The binder, a nanobody, covered a patch on a flavodoxin family protein from Sutterellaceae, formed by one face of a helix, the strand beside it and parts of neighboring helices and loops. Charged and polar side chains shared this surface with nonpolar ones. All structures and binding effects described here were computed, not measured, and may be mistaken.

Target sequence: MKITVLMGSPFMDGNNDKMVRAFIRGAQEAGHEVVRFNVTDMNIEPCTKDYFDKIAKNDGSADTDDMKKILSSILESSVVVFSTPLYYYGMTAQLKAVLDHFNSKRELLMKKPIAAILLANCGGSAPWSMNGIVIHFDCICRFLHWRDGGHALAYGLAEHSIESTGALDQAYQLGLNAAAQVR

Starting nanobody: QVQLQESGGGLVQAGGSLRLSCAASGNISGIDYRGWYRQAPGKERELVASIDRDGRTNYADSVKGRFTISRDNAKNTVYLQMNSLKPEDTAVYYCAAFTLLRPSSGDGIWRTKAYWGQGTQVTVSS

This is the structural model for those sequences.
């Protein structure tokens, strides 16, 4: 099956890259095709009044070519992965801008049987640090009628390497078992 | 393009050992991890062992403790040491290389690609 990864970190060689690579390894070992979108390298701006004016015209002009590629990949996929560091208790602004653009294909996305997966990390060790991003992810899944396919959450990265947290093994297992989550 | 060449297969009695080799050539700079798969007659291809670019290994439960994956980066070669072989290990063994390719366009879309060898037969007699 096909899997879309939305990599929201501005750092292509950091902790999110490590988590995404571990997920992709698991998914490929299970025979799945993965496309990784590094959204900070793509032309996706925050929604403006102009964007909503174009949505109201309903003539297909609202999305950039980069956003069209992301939406096309999601609509061909059975699993969508959101990978992000914790920036002020939420996803990065760049990943959030991609999500805001889901509006242009909302009805198609809501009808697609998709399992969503969250890969997140933060510097702090407090156990509630990721409560907000997990609740936000849950709301997105409920709104889109997507199944929650699981999370891998790495805490304490200001003090510990991600390799010491078990999060890479969790991301790998989510990739390996991704097909079971679609049903 | 990546080309993979397996060697080291053959016939061995139960309890014996074999060492498989997989040499990689071509555009190898993009390889993210490498592995060994096997396919017995009438069964699906299954993962046996894998090793990533940081040296982290993974093994199927059925071979854990008996098989060891290793690599020689100077020769671009991955090995599978198979000890305490059983008749149920009989299969065609394939090596694989998995790439995560950044396109030359720089458009932020990275795609996975799998490359496979032609396979080598391992037969374990009782």
């Amino acid at each position: 099956m096909k899997i879309t990864v939305l990599m929201g970190s501005p750092f292509m060689d950091g902790n999110n890259d490590k988590m995404v690579r571990a997920f992709i390894r698991g998914a490929q070992e299970a025979g799945h095709e993965v496309v990784r979108f590094n959204v900070t390298d793509m032309n996706i701006e925050p929604c403006t009044k102009d964007y909503f004016d174009k949505i109201a015209k309903n003539d297909g002009s609202a999305d950039t070519d980069d956003m069209k590629k992301i939406l096309s990949s999601i609509l061909e996929s059975s699993v969508v992965v959101f990978s992000t560091p914790l920036y002020y208790y939420g996803m990065t602004a760049q990943l959030k801008a991609v999500l805001d653009h889901f509006n242009s294909k909302r009805e198609l996305l809501m009808k697609k049987p998709i399992a969503a997966i969250l890969l997140a990390n933060c510097g702090g060790s407090a156990p509630w640090s990721m409560n907000g991003i997990v609740i936000h992810f849950d709301c997105i899944c409920r709104f889109l009628h997507w199944r929650d396919g699981g999370h891998a959450l790495a805490y304490g990265l200001a003090e510990h390497s991600i390799e010491s947290t078990g999060a890479l093994d969790q991301a790998y297992q989510l990739g390996l078992n991704a097909a079971a989550q679609v049903r | 393009q990546v080309q993979l060449q397996e060697s080291g297969g053959g016939l061995v009695q139960a309890g014996g050992s074999l060492r498989l080799s997989c040499a990689a050539s071509g555009n190898i700079s993009g390889i993210d991890y490498r592995g060994w798969y096997r396919q017995a007659p009438g069964k699906e291809r299954e993962l046996v062992a894998s090793i990533d670019r940081d040296g982290r290994t993974n093994y199927a439960d059925s071979v854990k403790g008996r098989f060891t994956i290793s690599r020689d980066n100077a020769k671009n070669t991955v090995y599978l040491q198979m000890n305490s072989l059983k008749p149920e290990d009989t299969a065609v063994y394939y090596c694989a290389a998995f790439t995560l390719l950044r396109p030359s366009s720089g458009d932020g879309i990275w795609r996975t690609k799998a490359y496979w060898g032609q396979g080598t037969q391992v037969t374990v007699s009782s």

Residues are numbered sequentially along each chain, not by an antibody scheme. Each variant was made from the best design so far, the current lead, and compared with it.

## Variant L100I

Variant L100I, in the nanobody's CDR3, behaved in the calculations as a weaker binder than the starting design. Isoleucine has leucine's size but branches closer to the backbone. Neither design could be placed reliably on the target, so contacts offered no explanation. Leucine stayed.

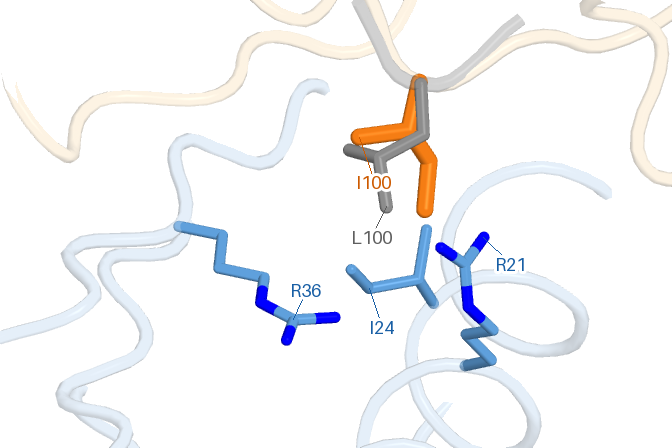
L100I near target R21, I24 and R36, with the old side chain gray, the new one orange and target residues blue. These views use one predicted model apiece and draw its polar contacts as dashes; the description keeps to bonds found in a majority of the models.

## Variant R102W

When R102W was put into CDR3, predicted affinity fell. A flexible cation had become a bulky aromatic, but the binding geometry was again too uncertain to show why this mattered. The starting design remained the current lead.

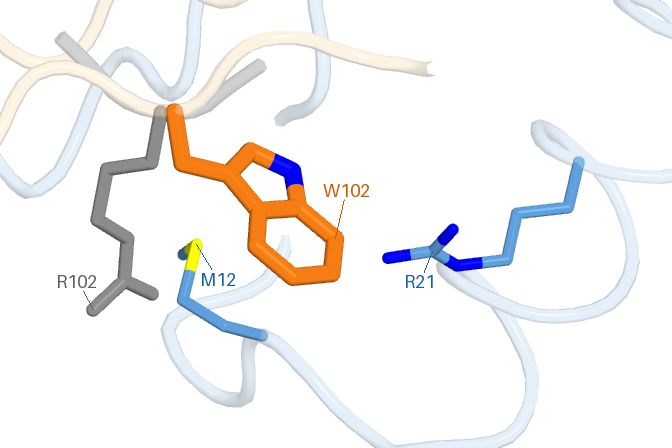
R102W near target M12 and R21.

## Variant D107T

The calculations indicated that D107T favored complex formation. The edit removed a negative charge from CDR3, and the nanobody now took up a definable position on the target. The threonine itself made no persistent contact at this stage, leaving the cause unclear. This variant became the current lead.

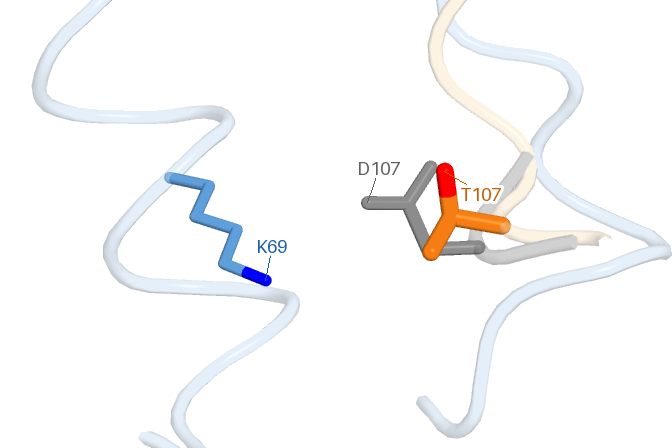
D107T near target K69.

## Variant S50G, T99I

Computationally, the binder carrying S50G and T99I bound far less favorably than the current lead. In CDR2, S50 had hydrogen-bonded to target R25 and E29, while T99 in CDR3 had only grazed target Q28. The variant could no longer be positioned with confidence. Losing the serine hydroxyl was a plausible cause, although the edits were not separated. Both were discarded.

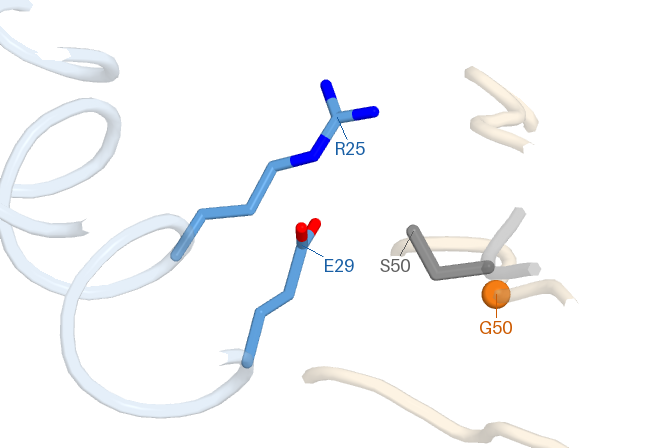
S50G with target R25 and E29.

## Variant N58W

N58W probably left the binder holding the target about as tightly as before. The CDR2 asparagine had rested against target Y172. Tryptophan kept that contact, added a hydrogen bond to Y172 and reached target L176, while the backbone of binder K113 bonded to target Q28. The larger contact surface brought no clear predicted benefit, and N58 was retained.

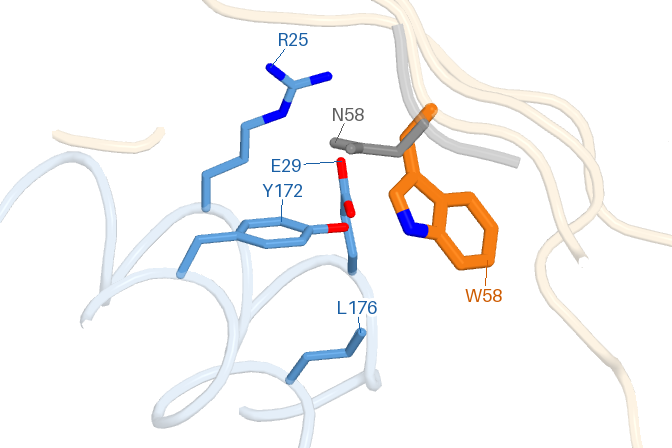
N58W with target R25, E29, Y172 and L176.

## Variant I109T

Variant I109T was modelled as a compromised binder. The CDR3 isoleucine had nestled against target F37, M42 and K69, whereas threonine reached only F37. A smaller, more polar side chain apparently covered this largely nonpolar patch less well, so isoleucine stayed.

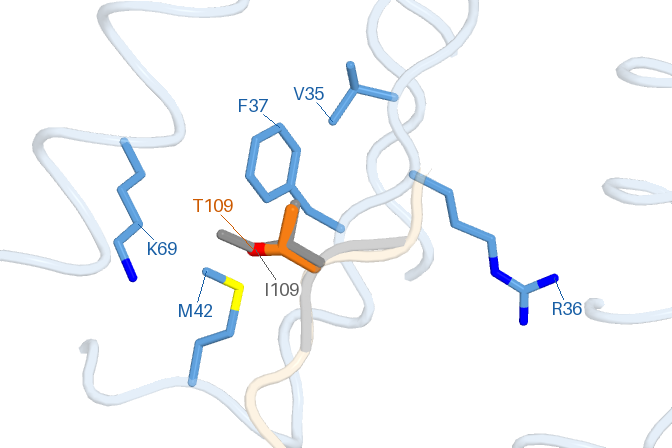
I109T with target F37, M42 and K69.

## Variant Y33F

With Y33F in CDR1, predicted affinity rose. Tyrosine had lain against target R25 and Q28, hydrogen-bonding to Q28 and the backbone of target I24. Phenylalanine gave up those bonds but extended the ring's contact to target E29, and binder N58 gained a hydrogen bond to E29. Freed of its hydroxyl, the ring may have settled better along the helix. The edit entered the current lead.

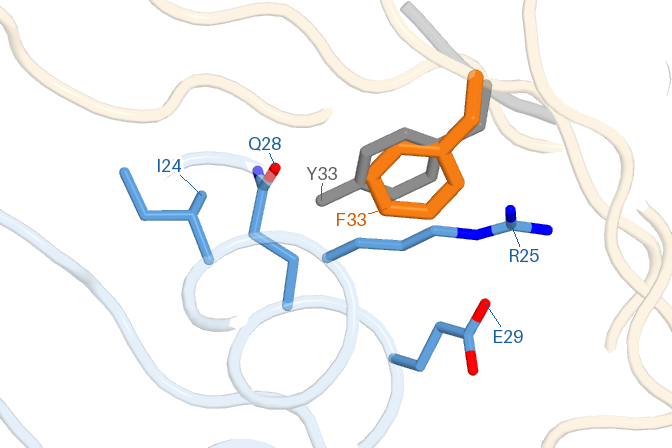
Y33F with target I24, R25, Q28 and E29.

## Variant R56S

R56S was calculated to be roughly neutral toward complex formation. This CDR2 residue hydrogen-bonded to target R25 through its backbone, which serine did equally. The edit also removed a positive charge close to R25, without evident reward, suggesting that the main chain mattered more here than the side chain. R56 was kept.

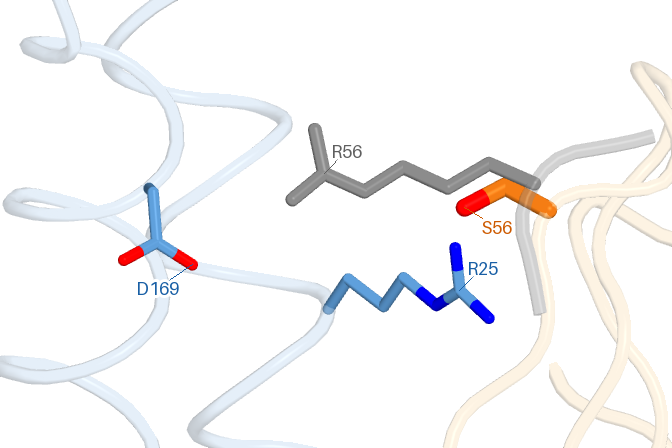
R56S with target R25 and D169.

## Variant S50D, N58S

In the model, the binder carrying S50D and N58S, both in CDR2, bound much worse than the current lead. Serine 50 had hydrogen-bonded to both target R25 and E29; aspartate formed a salt bridge with R25 but set its charge beside E29. The shortened residue 58 lost its hydrogen bonds to target E29 and Y172. Binder F33 and Y37 also lost hold of E29, and binder R53 approached the like-charged target R21. Disruption around E29 seemed the likely cost, though neither edit could be blamed alone. Neither was kept.

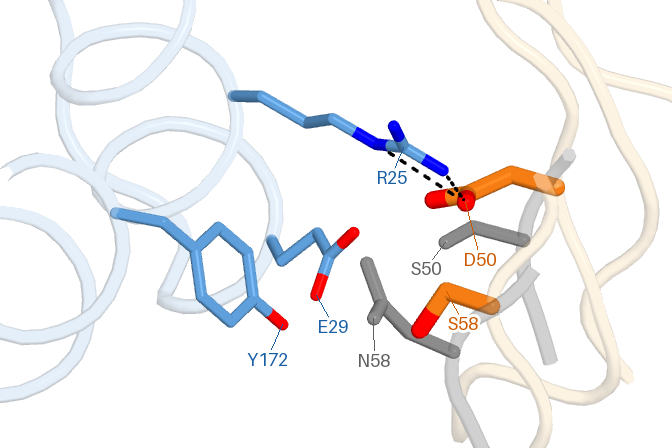
S50D and N58S with target R25, E29 and Y172.

## Variant D52W

D52W probably left the binder gripping the target far less tightly. The CDR2 aspartate had formed a salt bridge with target R25. Tryptophan touched R25 and hydrogen-bonded to target E29, but the salt bridge vanished, as did the contacts of binder F33, S50 and R56 with R25. The bulky ring appeared to disturb the whole arrangement around this arginine, and it was rejected.

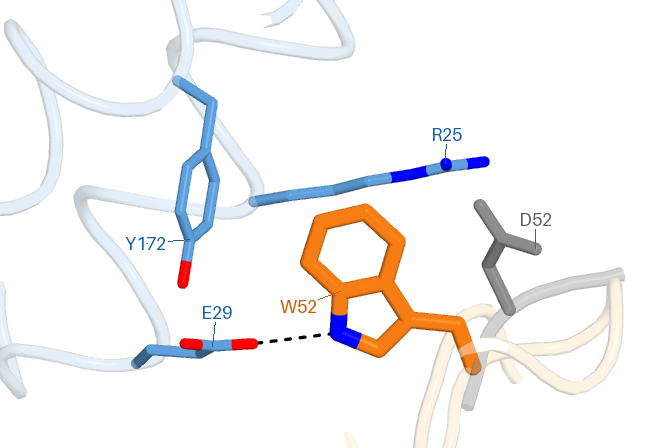
D52W with target R25, E29 and Y172.

## Variant D52E

Variant D52E behaved computationally as a severely weakened binder. Glutamate preserved the salt bridge and close contact with target R25, yet the backbone of binder R56 lost its hydrogen bond to that residue. Charge alone was evidently insufficient: the extra methylene may have held the arginine out of place. Aspartate remained.

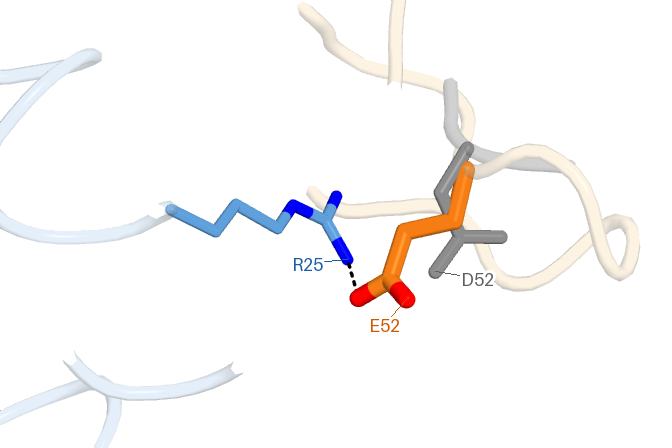
D52E with target R25.

## Variant P103S

When P103S was introduced into CDR3, predicted affinity increased. Neither proline nor serine made lasting contact with the target, but the backbone of nearby binder S105 gained a hydrogen bond to target K69. Removing proline's constraint may have let the loop adjust. This variant became the current lead.

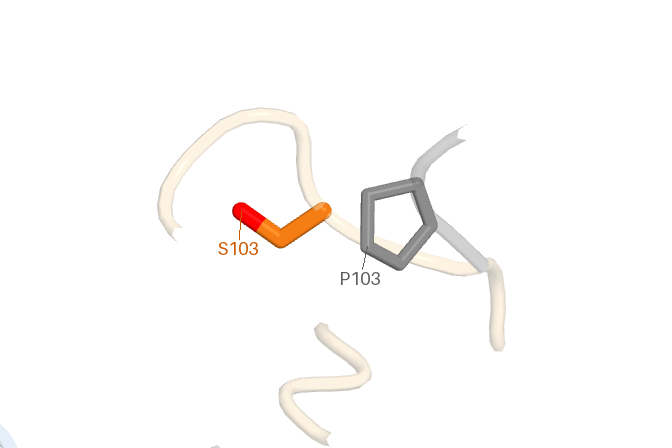
P103S, with no target residue close enough to be drawn.

## Variant D52E on the S103 background

The calculations indicated that D52E, retried on this lead, strongly disfavored complex formation. The salt bridge to target R25 again survived, but binder S50 and R56 both lost their hydrogen bonds to it. Binder D32 also lost its salt bridge with target R21, while the backbone of binder T99 gained a bond to target Q28. The repeat supported a need for aspartate's shorter reach, and D52 stayed.

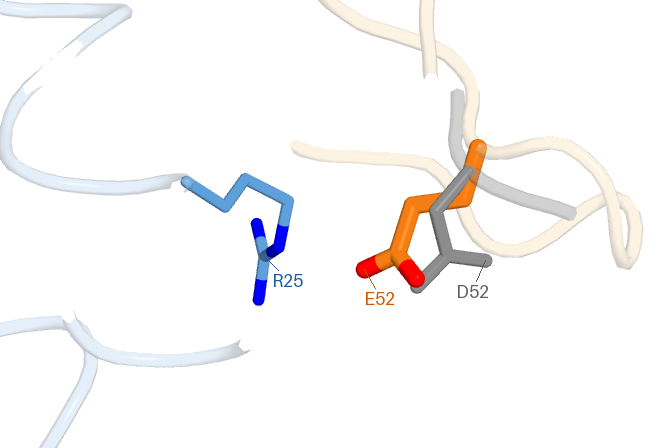
D52E on the S103 background, with target R25.

## Variant T112S

Computationally, the binder carrying T112S bound comparably to the current lead. Like threonine, the CDR3 serine touched target Q28 and V34 and bonded to the V34 backbone through both main chain and hydroxyl, so the methyl group seemed dispensable. Elsewhere, the T99 bond to Q28 appeared and the D32 salt bridge with R21 disappeared, hinting that this bridge was not essential. T112 was retained.

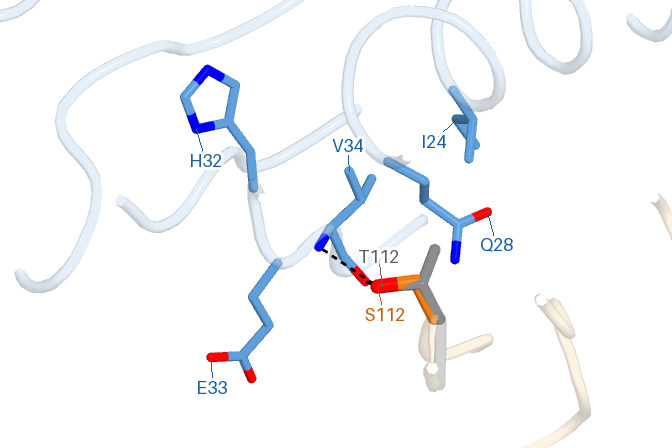
T112S with target Q28 and V34.

## Variant T107S

T107S probably left binding about as tight as before. In the current lead, this CDR3 threonine had come to rest against target D41; serine instead hydrogen-bonded to the D41 backbone. Either small hydroxyl-bearing residue seemed to suit a spot beside an acid, which might also explain why the original aspartate fared worse. Threonine stayed.

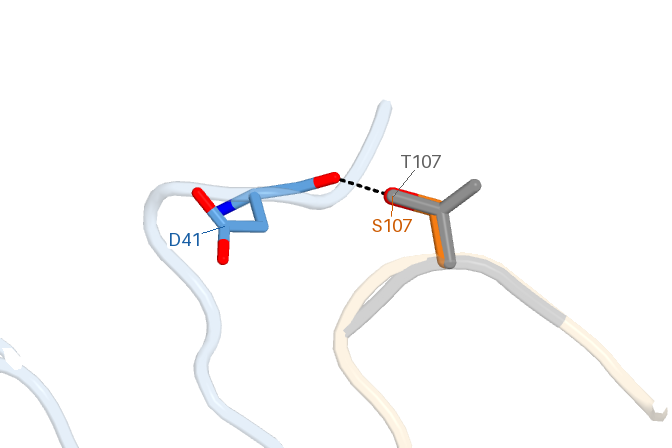
T107S with target D41.

## Variant S50Y

Variant S50Y was predicted to be a far poorer binder. Tyrosine leaned on target R25 and Y172 but lost serine's hydrogen bonds to R25 and E29. Binder F33 and Y37 lost their contacts with E29, and binder R56 exchanged its backbone bond to R25 for an approach of like charges. The ring was probably too large for this site, and the edit was dropped.

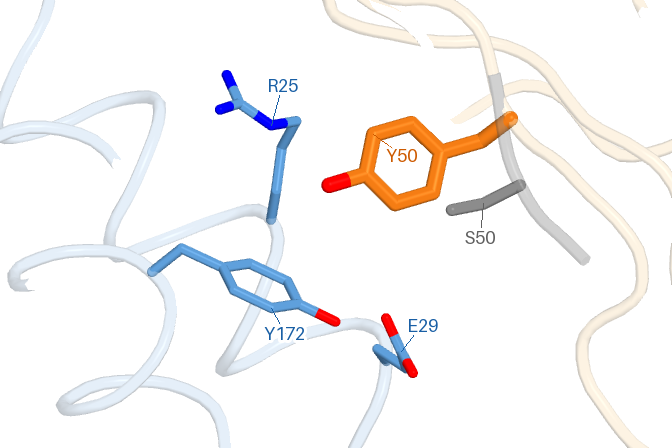
S50Y with target R25, E29 and Y172.

## Variant D32W, R34M

With D32W and R34M in CDR1, predicted affinity rose. Aspartate had formed a salt bridge with target R21; tryptophan instead spread across target R21, I24 and R25 and hydrogen-bonded to Q28. Binder residue 34 had no stable target contact as either arginine or methionine, and binder W110 lost contact with target N38. Broader coverage of the helix was a plausible source of the gain, but an indirect contribution from R34M could not be excluded. Both edits were kept.

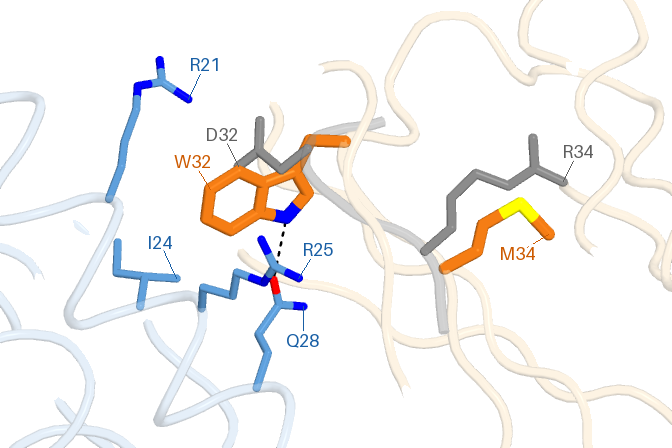
D32W and R34M with target R21, I24, R25 and Q28.

## What the predictions favored

The best design overall carried D32W, Y33F, R34M, P103S and D107T. It was predicted to bind far better than the start, with a confidently modelled interface.

Final nanobody: QVQLQESGGGLVQAGGSLRLSCAASGNISGIWFMGWYRQAPGKERELVASIDRDGRTNYADSVKGRFTISRDNAKNTVYLQMNSLKPEDTAVYYCAAFTLLRSSSGTGIWRTKAYWGQGTQVTVSS

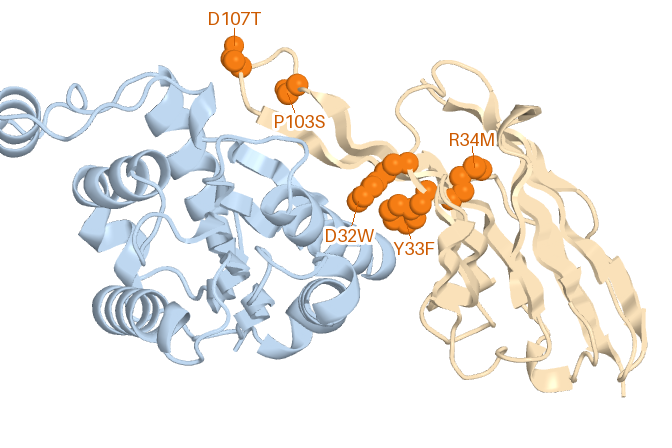
The whole final complex, with the target pale blue, the binder pale orange and side chains that differ from the start as orange spheres.

On the target helix, the predictions favored aromatic cover from CDR1: phenylalanine at 33 and, in combination with M34, tryptophan at 32. Target R25 and E29 called for small, precisely placed polar partners, a neutral serine at binder position 50 and a short aspartate at 52. Binder position 56 contributed through its backbone, and 58 accepted asparagine or tryptophan.

Along the target strand, binder G108, W110 and T112 paired backbone to backbone with target N38, R36 and V34. The preferred CDR3 had a hydrophobic isoleucine at 109 against target F37 and M42, threonine or serine at 107 and 112, and serine rather than proline at 103.

The changes to avoid were bulk at binder position 50 or 52, even slight lengthening of the acid at 52, a smaller polar residue at 109 and probably an acid beside target E29 or D41. Above all, the predictions favored keeping the hydrogen-bond network around target R25 and E29 intact.